Researcher: The target is a DUF6894 domain-containing protein from Bradyrhizobium: MNRYFFDIQSGRDFFADEEGLPLPNLKAAEVKAMQTLTGIAKESVFQSKRPDLAVEVRSSTEQLFCVSIVHRNSSTTH

The starting antibody Fv is: VH: QVQLVQSGAEVKKPGSSVKVSCKASGYTFGKKSISWVRQAPGQGLEYLGIIYIRLRTTNYNEKFKGRVTITADKSTSTAYMELSSLRSEDTAVYYCARNRSSSSSDDYGFDVWGQGTMVTVSS VL: DVVMTQSPLSLPVTLGQPASISCRSSQSLVDDDGNTYLYWFQQRPGQSPRRLIYEASNRASGVPDRFSGSGSGTDFTLKISRVEAEDVGVYYCMQQSTDVGTFGQGTKLEIK

Folding the sequences together gives this model.
Amino acid sequence: MNRYFFDIQSGRDFFADEEGLPLPNLKAAEVKAMQTLTGIAKESVFQSKRPDLAVEVRSSTEQLFCVSIVHRNSSTTH
Amino acid sequence: QVQLVQSGAEVKKPGSSVKVSCKASGYTFGKKSISWVRQAPGQGLEYLGIIYIRLRTTNYNEKFKGRVTITADKSTSTAYMELSSLRSEDTAVYYCARNRSSSSSDDYGFDVWGQGTMVTVSS
Amino acid sequence: DVVMTQSPLSLPVTLGQPASISCRSSQSLVDDDGNTYLYWFQQRPGQSPRRLIYEASNRASGVPDRFSGSGSGTDFTLKISRVEAEDVGVYYCMQQSTDVGTFGQGTKLEIK
Repeated sequence: MNRYFFDIQSGRDFFADEEGLPLPNLKAAEVKAMQTLTGIAKESVFQSKRPDLAVEVRSSTEQLFCVSIVHRNSSTTH
Repeated sequence: QVQLVQSGAEVKKPGSSVKVSCKASGYTFGKKSISWVRQAPGQGLEYLGIIYIRLRTTNYNEKFKGRVTITADKSTSTAYMELSSLRSEDTAVYYCARNRSSSSSDDYGFDVWGQGTMVTVSS
Repeated sequence: DVVMTQSPLSLPVTLGQPASISCRSSQSLVDDDGNTYLYWFQQRPGQSPRRLIYEASNRASGVPDRFSGSGSGTDFTLKISRVEAEDVGVYYCMQQSTDVGTFGQGTKLEIK
């Protein structure tokens, strides 16, 4: 078990994870990051909002990876 | 001043449910997890589960086999613990506690406890 | 599950004498970054638990320096250098290397 930290960027708002979550390995941290990202994204769409979202994953000593959703408007509406 | 204030004592019949509240004040509610712990009369502390509010994650002690549900309401800064299918052995004082932070040497969690809620299950 | 085993479960101590409480975990509480997820709590009669020690050896704010924690890996010790009357209560170790933590059985400290 290691502790992984999940910082959340939502539009202009940033929420540092000071607590972390104990998980068995990096793969579990990747799954949790995706679950967190998609959960926030679903809630935002339900509220008619579409912020850019990112989850930055760290250990206590280093940054590990980032997952994100970026909303793009096409120059042609579909 | 950081505080966790719990709802009042409850008397319940076997087979019913209880929902205990834990209202947080003095800090940003979503920044730290809330843990639930109970203590039967004359017995030790038993960990029930934890909610990581911003991560939308809950984890439960398997001993309770889906009888415990922990939720949070960000708009009221209140966490809840619901225990269903109550049995006489669920008679205990139920505590909430604010969990860990890694940001300082003094703040590794369980720094603030609620006052406890006595739940009595009797026929 | 991580099992936490405390010893002794009952500890009668003469005022002014030292006391020592052992806690053993079924697996290491140290992660790859060297963090140790071991707490000690004091519960005075009729009160909520109070954090004494975090990360095995760090005293919480407001805790007297007669309390100290030590140990690593799976074996941990809480020591009280000179027991005072207000130290009466039950002492618990707890691990949180997992998100659902585990308490030891508790050690009841009494003045003899």

How does it sit?

Modeller: With each chain numbered sequentially, heavy S33, Y52 and N99 gather around target E19. Heavy CDR2 also covers target F6, F15 and L21 and reaches a helix, while the light chain meets the target's N-terminus and S60. All structures and binding effects here are a model's plausible guesses, not measurements.

Researcher: What does heavy N99G do in the first round?

Modeller: This CDR3 asparagine rests against target E19. Without it, computed binding goes down. No reliable pose emerges, so lost packing is only a possible cause.

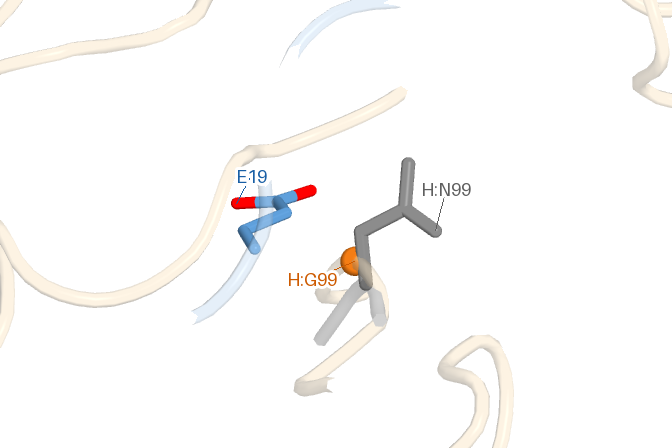
Heavy N99G beside target E19, with the old side chain gray, the new orange and target residues blue. These views use one predicted model apiece and draw its polar contacts as dashes; a bond that most other predictions lack is treated as absent in the text.

Researcher: And heavy N99G + light S97L?

Modeller: Heavy N99 meets target E19, and light S97, in CDR3, grazes target M1 and P22. The pair is computed to be strongly favorable and becomes the baseline. Both new residues only brush those same neighbors, while light Y37 gains a hydrogen bond to target R3 and light D31 leaves target N2. Since glycine alone fares worse, leucine appears responsible, perhaps by shifting the loops in concert with it.

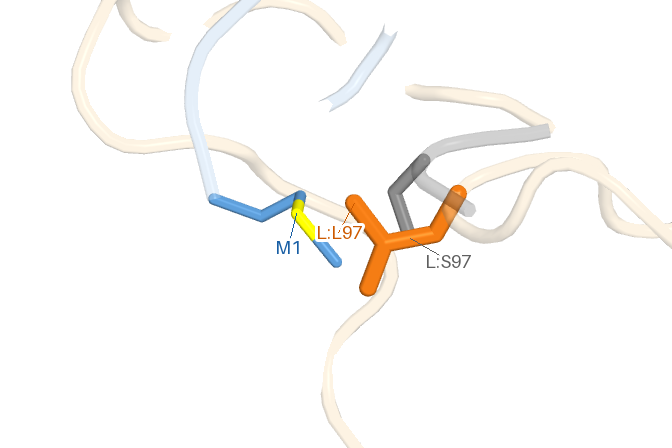
Light S97L beside target M1.

Researcher: What about heavy Y52W?

Modeller: The CDR2 tyrosine lies against target E19 and L21. The variant is far less likely to bind, by the model. Its placement is uncertain, but the larger ring may not fit.

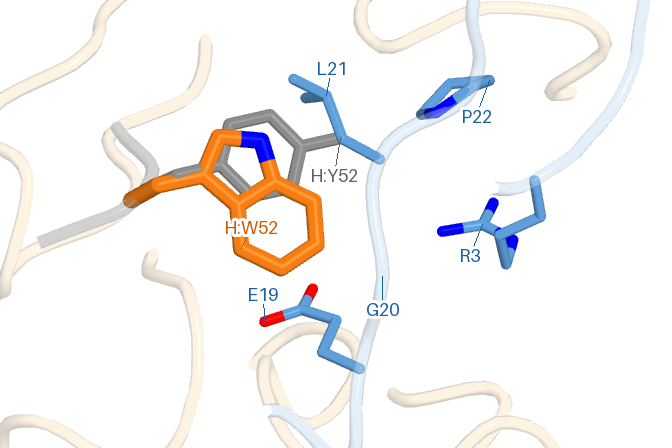
Heavy Y52W overlaid on the baseline pose, near target E19 and L21.

Researcher: How does heavy S102T+S103N fare?

Modeller: Both CDR3 serines skim target E18. Computed binding drops sharply. The replacements skim it too, so the contacts offer no explanation, and neither substitution can be singled out.

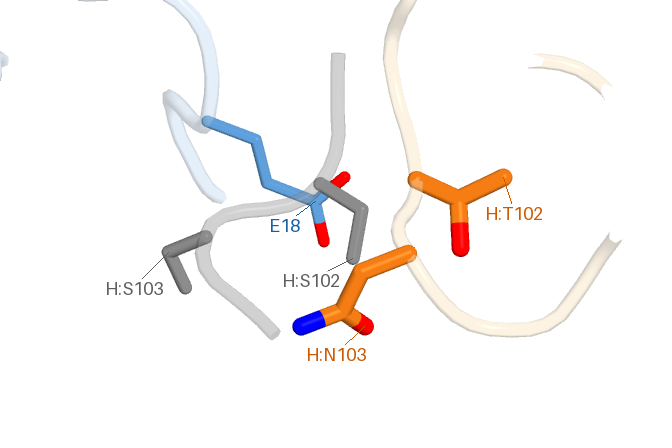
Heavy S102T+S103N beside target E18.

Researcher: And heavy S33R?

Modeller: This CDR1 serine hydrogen-bonds to target E19 through both backbone and side chain. Arginine is computed to be highly unfavorable, with no dependable pose. Its charge complements glutamate, but it is probably too long for such a close approach.

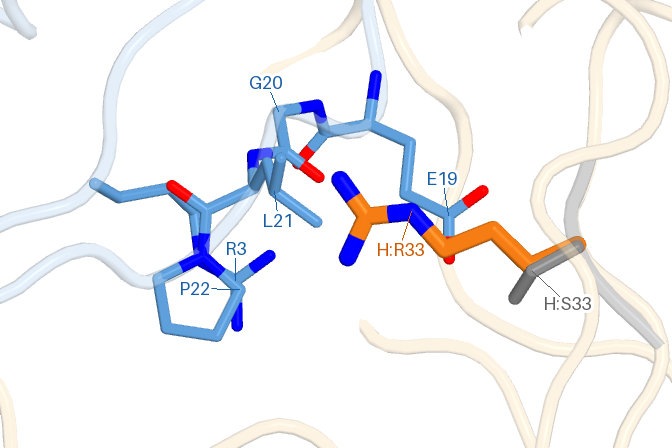
Heavy S33R overlaid on the baseline pose, near target R3 and E19.

Researcher: What happens with light D32Q?

Modeller: The CDR1 aspartate sits against target N2. Computed binding goes down steeply. Glutamine keeps that contact and adds a hydrogen bond, but heavy R100 loses its packing against target E19. The extra length or lost charge may outweigh the new bond.

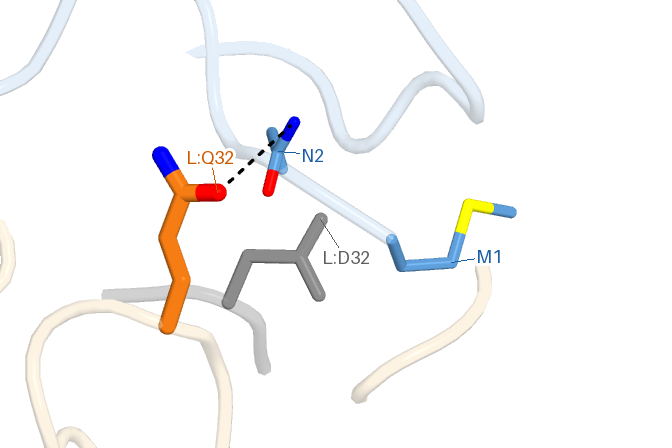
Light D32Q beside target M1 and N2.

Researcher: And heavy L55A?

Modeller: The CDR2 leucine nestles against target F6 and L21. By the model, alanine makes the design much less likely to bind. The pose is unresolved, though a methyl group presumably cannot cover this hydrophobic patch.

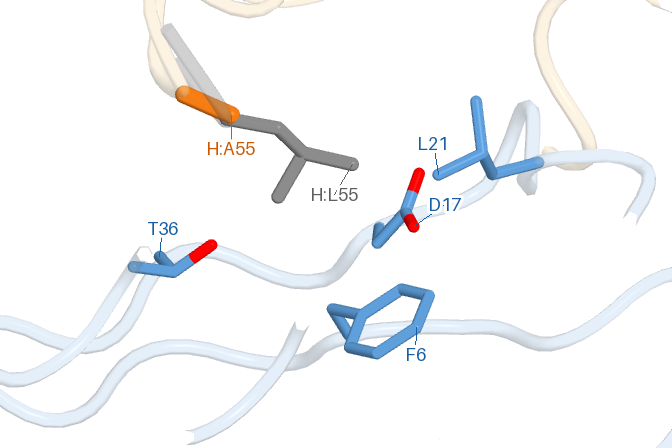
Heavy L55A overlaid on the baseline pose, near target F6, L21 and T36.

Researcher: What does light D33N do?

Modeller: This CDR1 aspartate hydrogen-bonds to target S60. The substitution is computed to be unfavorable. Asparagine keeps the bond, and the heavy S103 backbone gains one to target E18, so contacts do not explain the decline. The negative charge may matter.

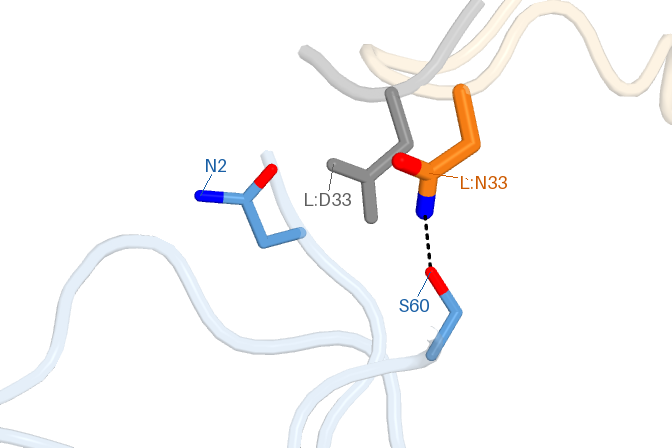
Light D33N beside target N2 and S60.

Researcher: How about light D32I?

Modeller: Again the aspartate starts against target N2. Computed binding falls a long way, and no trustworthy pose results. Taken with glutamine, this suggests the position prefers something short and acidic.

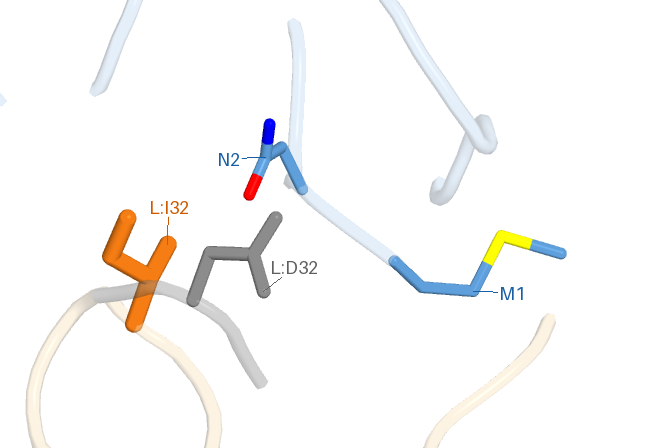
Light D32I beside target M1 and N2.

Researcher: And heavy K32R?

Modeller: The CDR1 lysine makes glancing contact with target E19. Computed binding goes up, and arginine joins the baseline. Its contact is just as marginal, leaving the cause unclear, though its more broadly spread charge might suit the nearby glutamate.

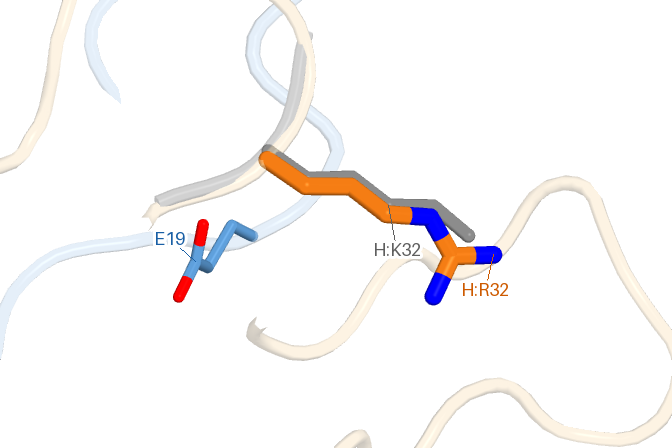
Heavy K32R beside target E19.

Researcher: What comes of light T98M?

Modeller: In the baseline, this CDR3 threonine just reaches target P22. The variant is about as likely to bind, by the model, so threonine stays. Methionine leans on target M1, perhaps gaining too little to repay ordering a flexible side chain.

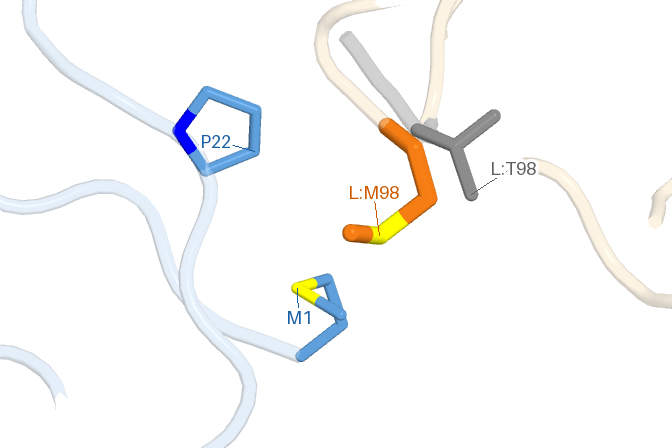
Light T98M beside target M1 and P22.

Researcher: And light D99E?

Modeller: This CDR3 aspartate rests on target P22. Glutamate is computed to be favorable and is carried forward. It lies against target L21 and forms a salt bridge with target K32, probably because the extra methylene extends its reach. Heavy L55 trades contact with target L21 for a backbone hydrogen bond to target T36, while heavy T57 and S103 lose their hydrogen bonds to target K32 and E18, respectively.

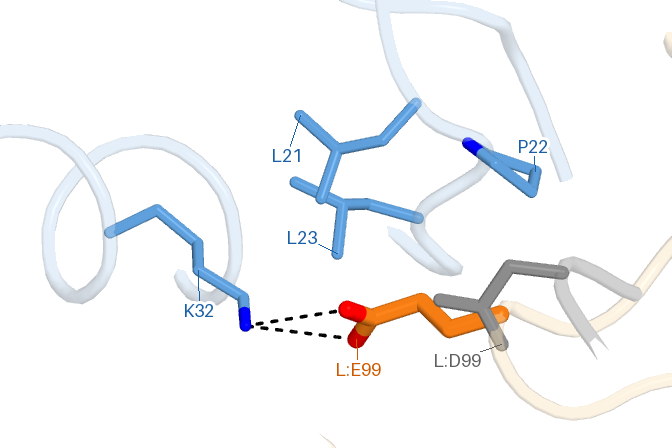
Light D99E beside target L21, P22 and K32.

Researcher: What about light L97V+E99W?

Modeller: The leucine now presses on target M1, and the glutamate meets target L21 and K32. Together, the substitutions send computed binding far down. Valine only grazes target M1 and P22, while tryptophan covers target L21 and P22 without the salt bridge. Contacts also shift elsewhere. Looser packing or the missing charge could be responsible, but this round cannot separate them.

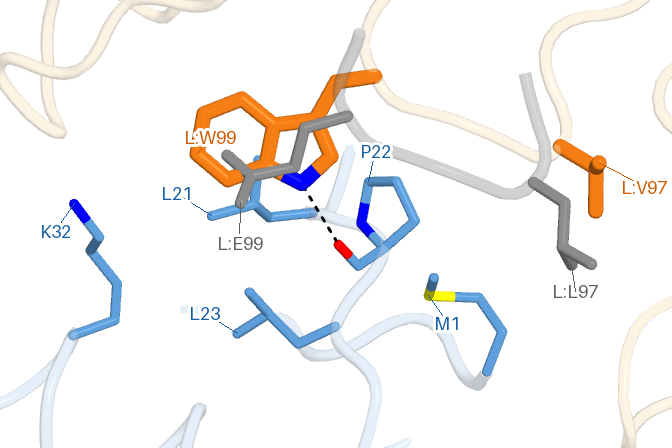
Light L97V+E99W beside target M1, L21, P22 and K32.

Researcher: And heavy S102Y?

Modeller: The serine now sits against target E18, their backbones hydrogen-bonded. Computed binding is essentially unchanged, and the baseline stands. Tyrosine keeps the backbone bond and contacts target R3, F5 and E19. Heavy S103 settles against target E18, but heavy S101 loses its hydrogen bond there, so gains and losses may cancel.

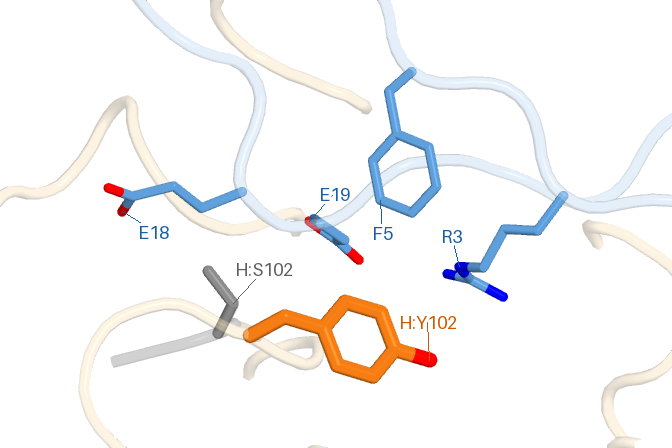
Heavy S102Y beside target R3, F5, E18 and E19.

Researcher: How does heavy S33T fare?

Modeller: The serine holds target E19 by backbone and hydroxyl. With threonine, the design is far less likely to bind, by the model. Those bonds survive, but heavy Y52 loses contact with target E19, and heavy S101 its bond to target E18. As with arginine, added bulk seems to disturb a tight site.

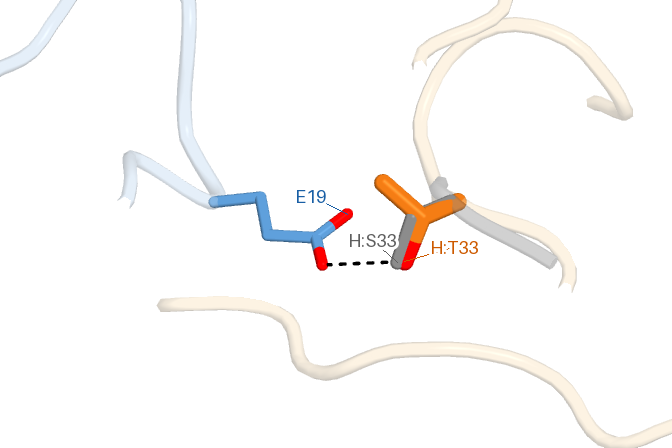
Heavy S33T beside target E19.

Researcher: And heavy R100E + light L97Y?

Modeller: The CDR3 arginine lies against target E19 and R3, despite sharing the latter's charge, and the leucine touches target M1. The combination is computed to be very unfavorable. Yet glutamate forms a salt bridge with target R3, tyrosine still meets target M1, and heavy R54 leaves target F15 for a salt bridge with target D17 and a bond to the target F6 backbone. These contacts give no clear explanation, and neither substitution is tested alone.

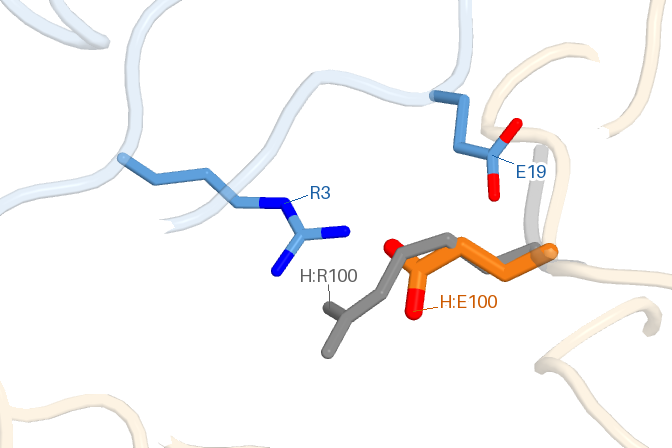
Heavy R100E beside target R3 and E19.

Researcher: Which design ranks highest overall?

Modeller: The one with heavy K32R+N99G and light S97L+D99E. It has a confidently predicted interface and, by the model, is far more likely to bind than the start.

Its sequence is: VH: QVQLVQSGAEVKKPGSSVKVSCKASGYTFGKRSISWVRQAPGQGLEYLGIIYIRLRTTNYNEKFKGRVTITADKSTSTAYMELSSLRSEDTAVYYCARGRSSSSSDDYGFDVWGQGTMVTVSS VL: DVVMTQSPLSLPVTLGQPASISCRSSQSLVDDDGNTYLYWFQQRPGQSPRRLIYEASNRASGVPDRFSGSGSGTDFTLKISRVEAEDVGVYYCMQQLTEVGTFGQGTKLEIK

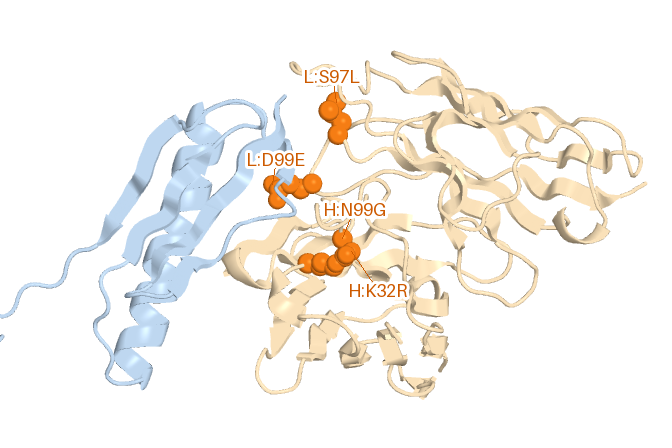
The whole final complex, with the target pale blue, the binder pale orange and side chains that differ from the start as orange spheres.

Researcher: What does this target want from a binder?

Modeller: Around target E19, the predictions favor a small serine at heavy 33, tyrosine at heavy 52 and arginine at heavy 32, with heavy CDR3 hydrogen-bonding to target E18. They favor leucine at heavy 55 against target F6, and at light 97 against target M1, the latter alongside glycine at heavy 99. They also favor acids of suitable length: aspartates at light 32 and 33, near the target's N-terminus and S60, and glutamate at light 99 to reach target K32.

They argue against enlarging heavy 33 or 52, trimming heavy 55, or neutralizing those aspartates. Extra contacts alone, as at light 98 and heavy 102, need not raise computed binding.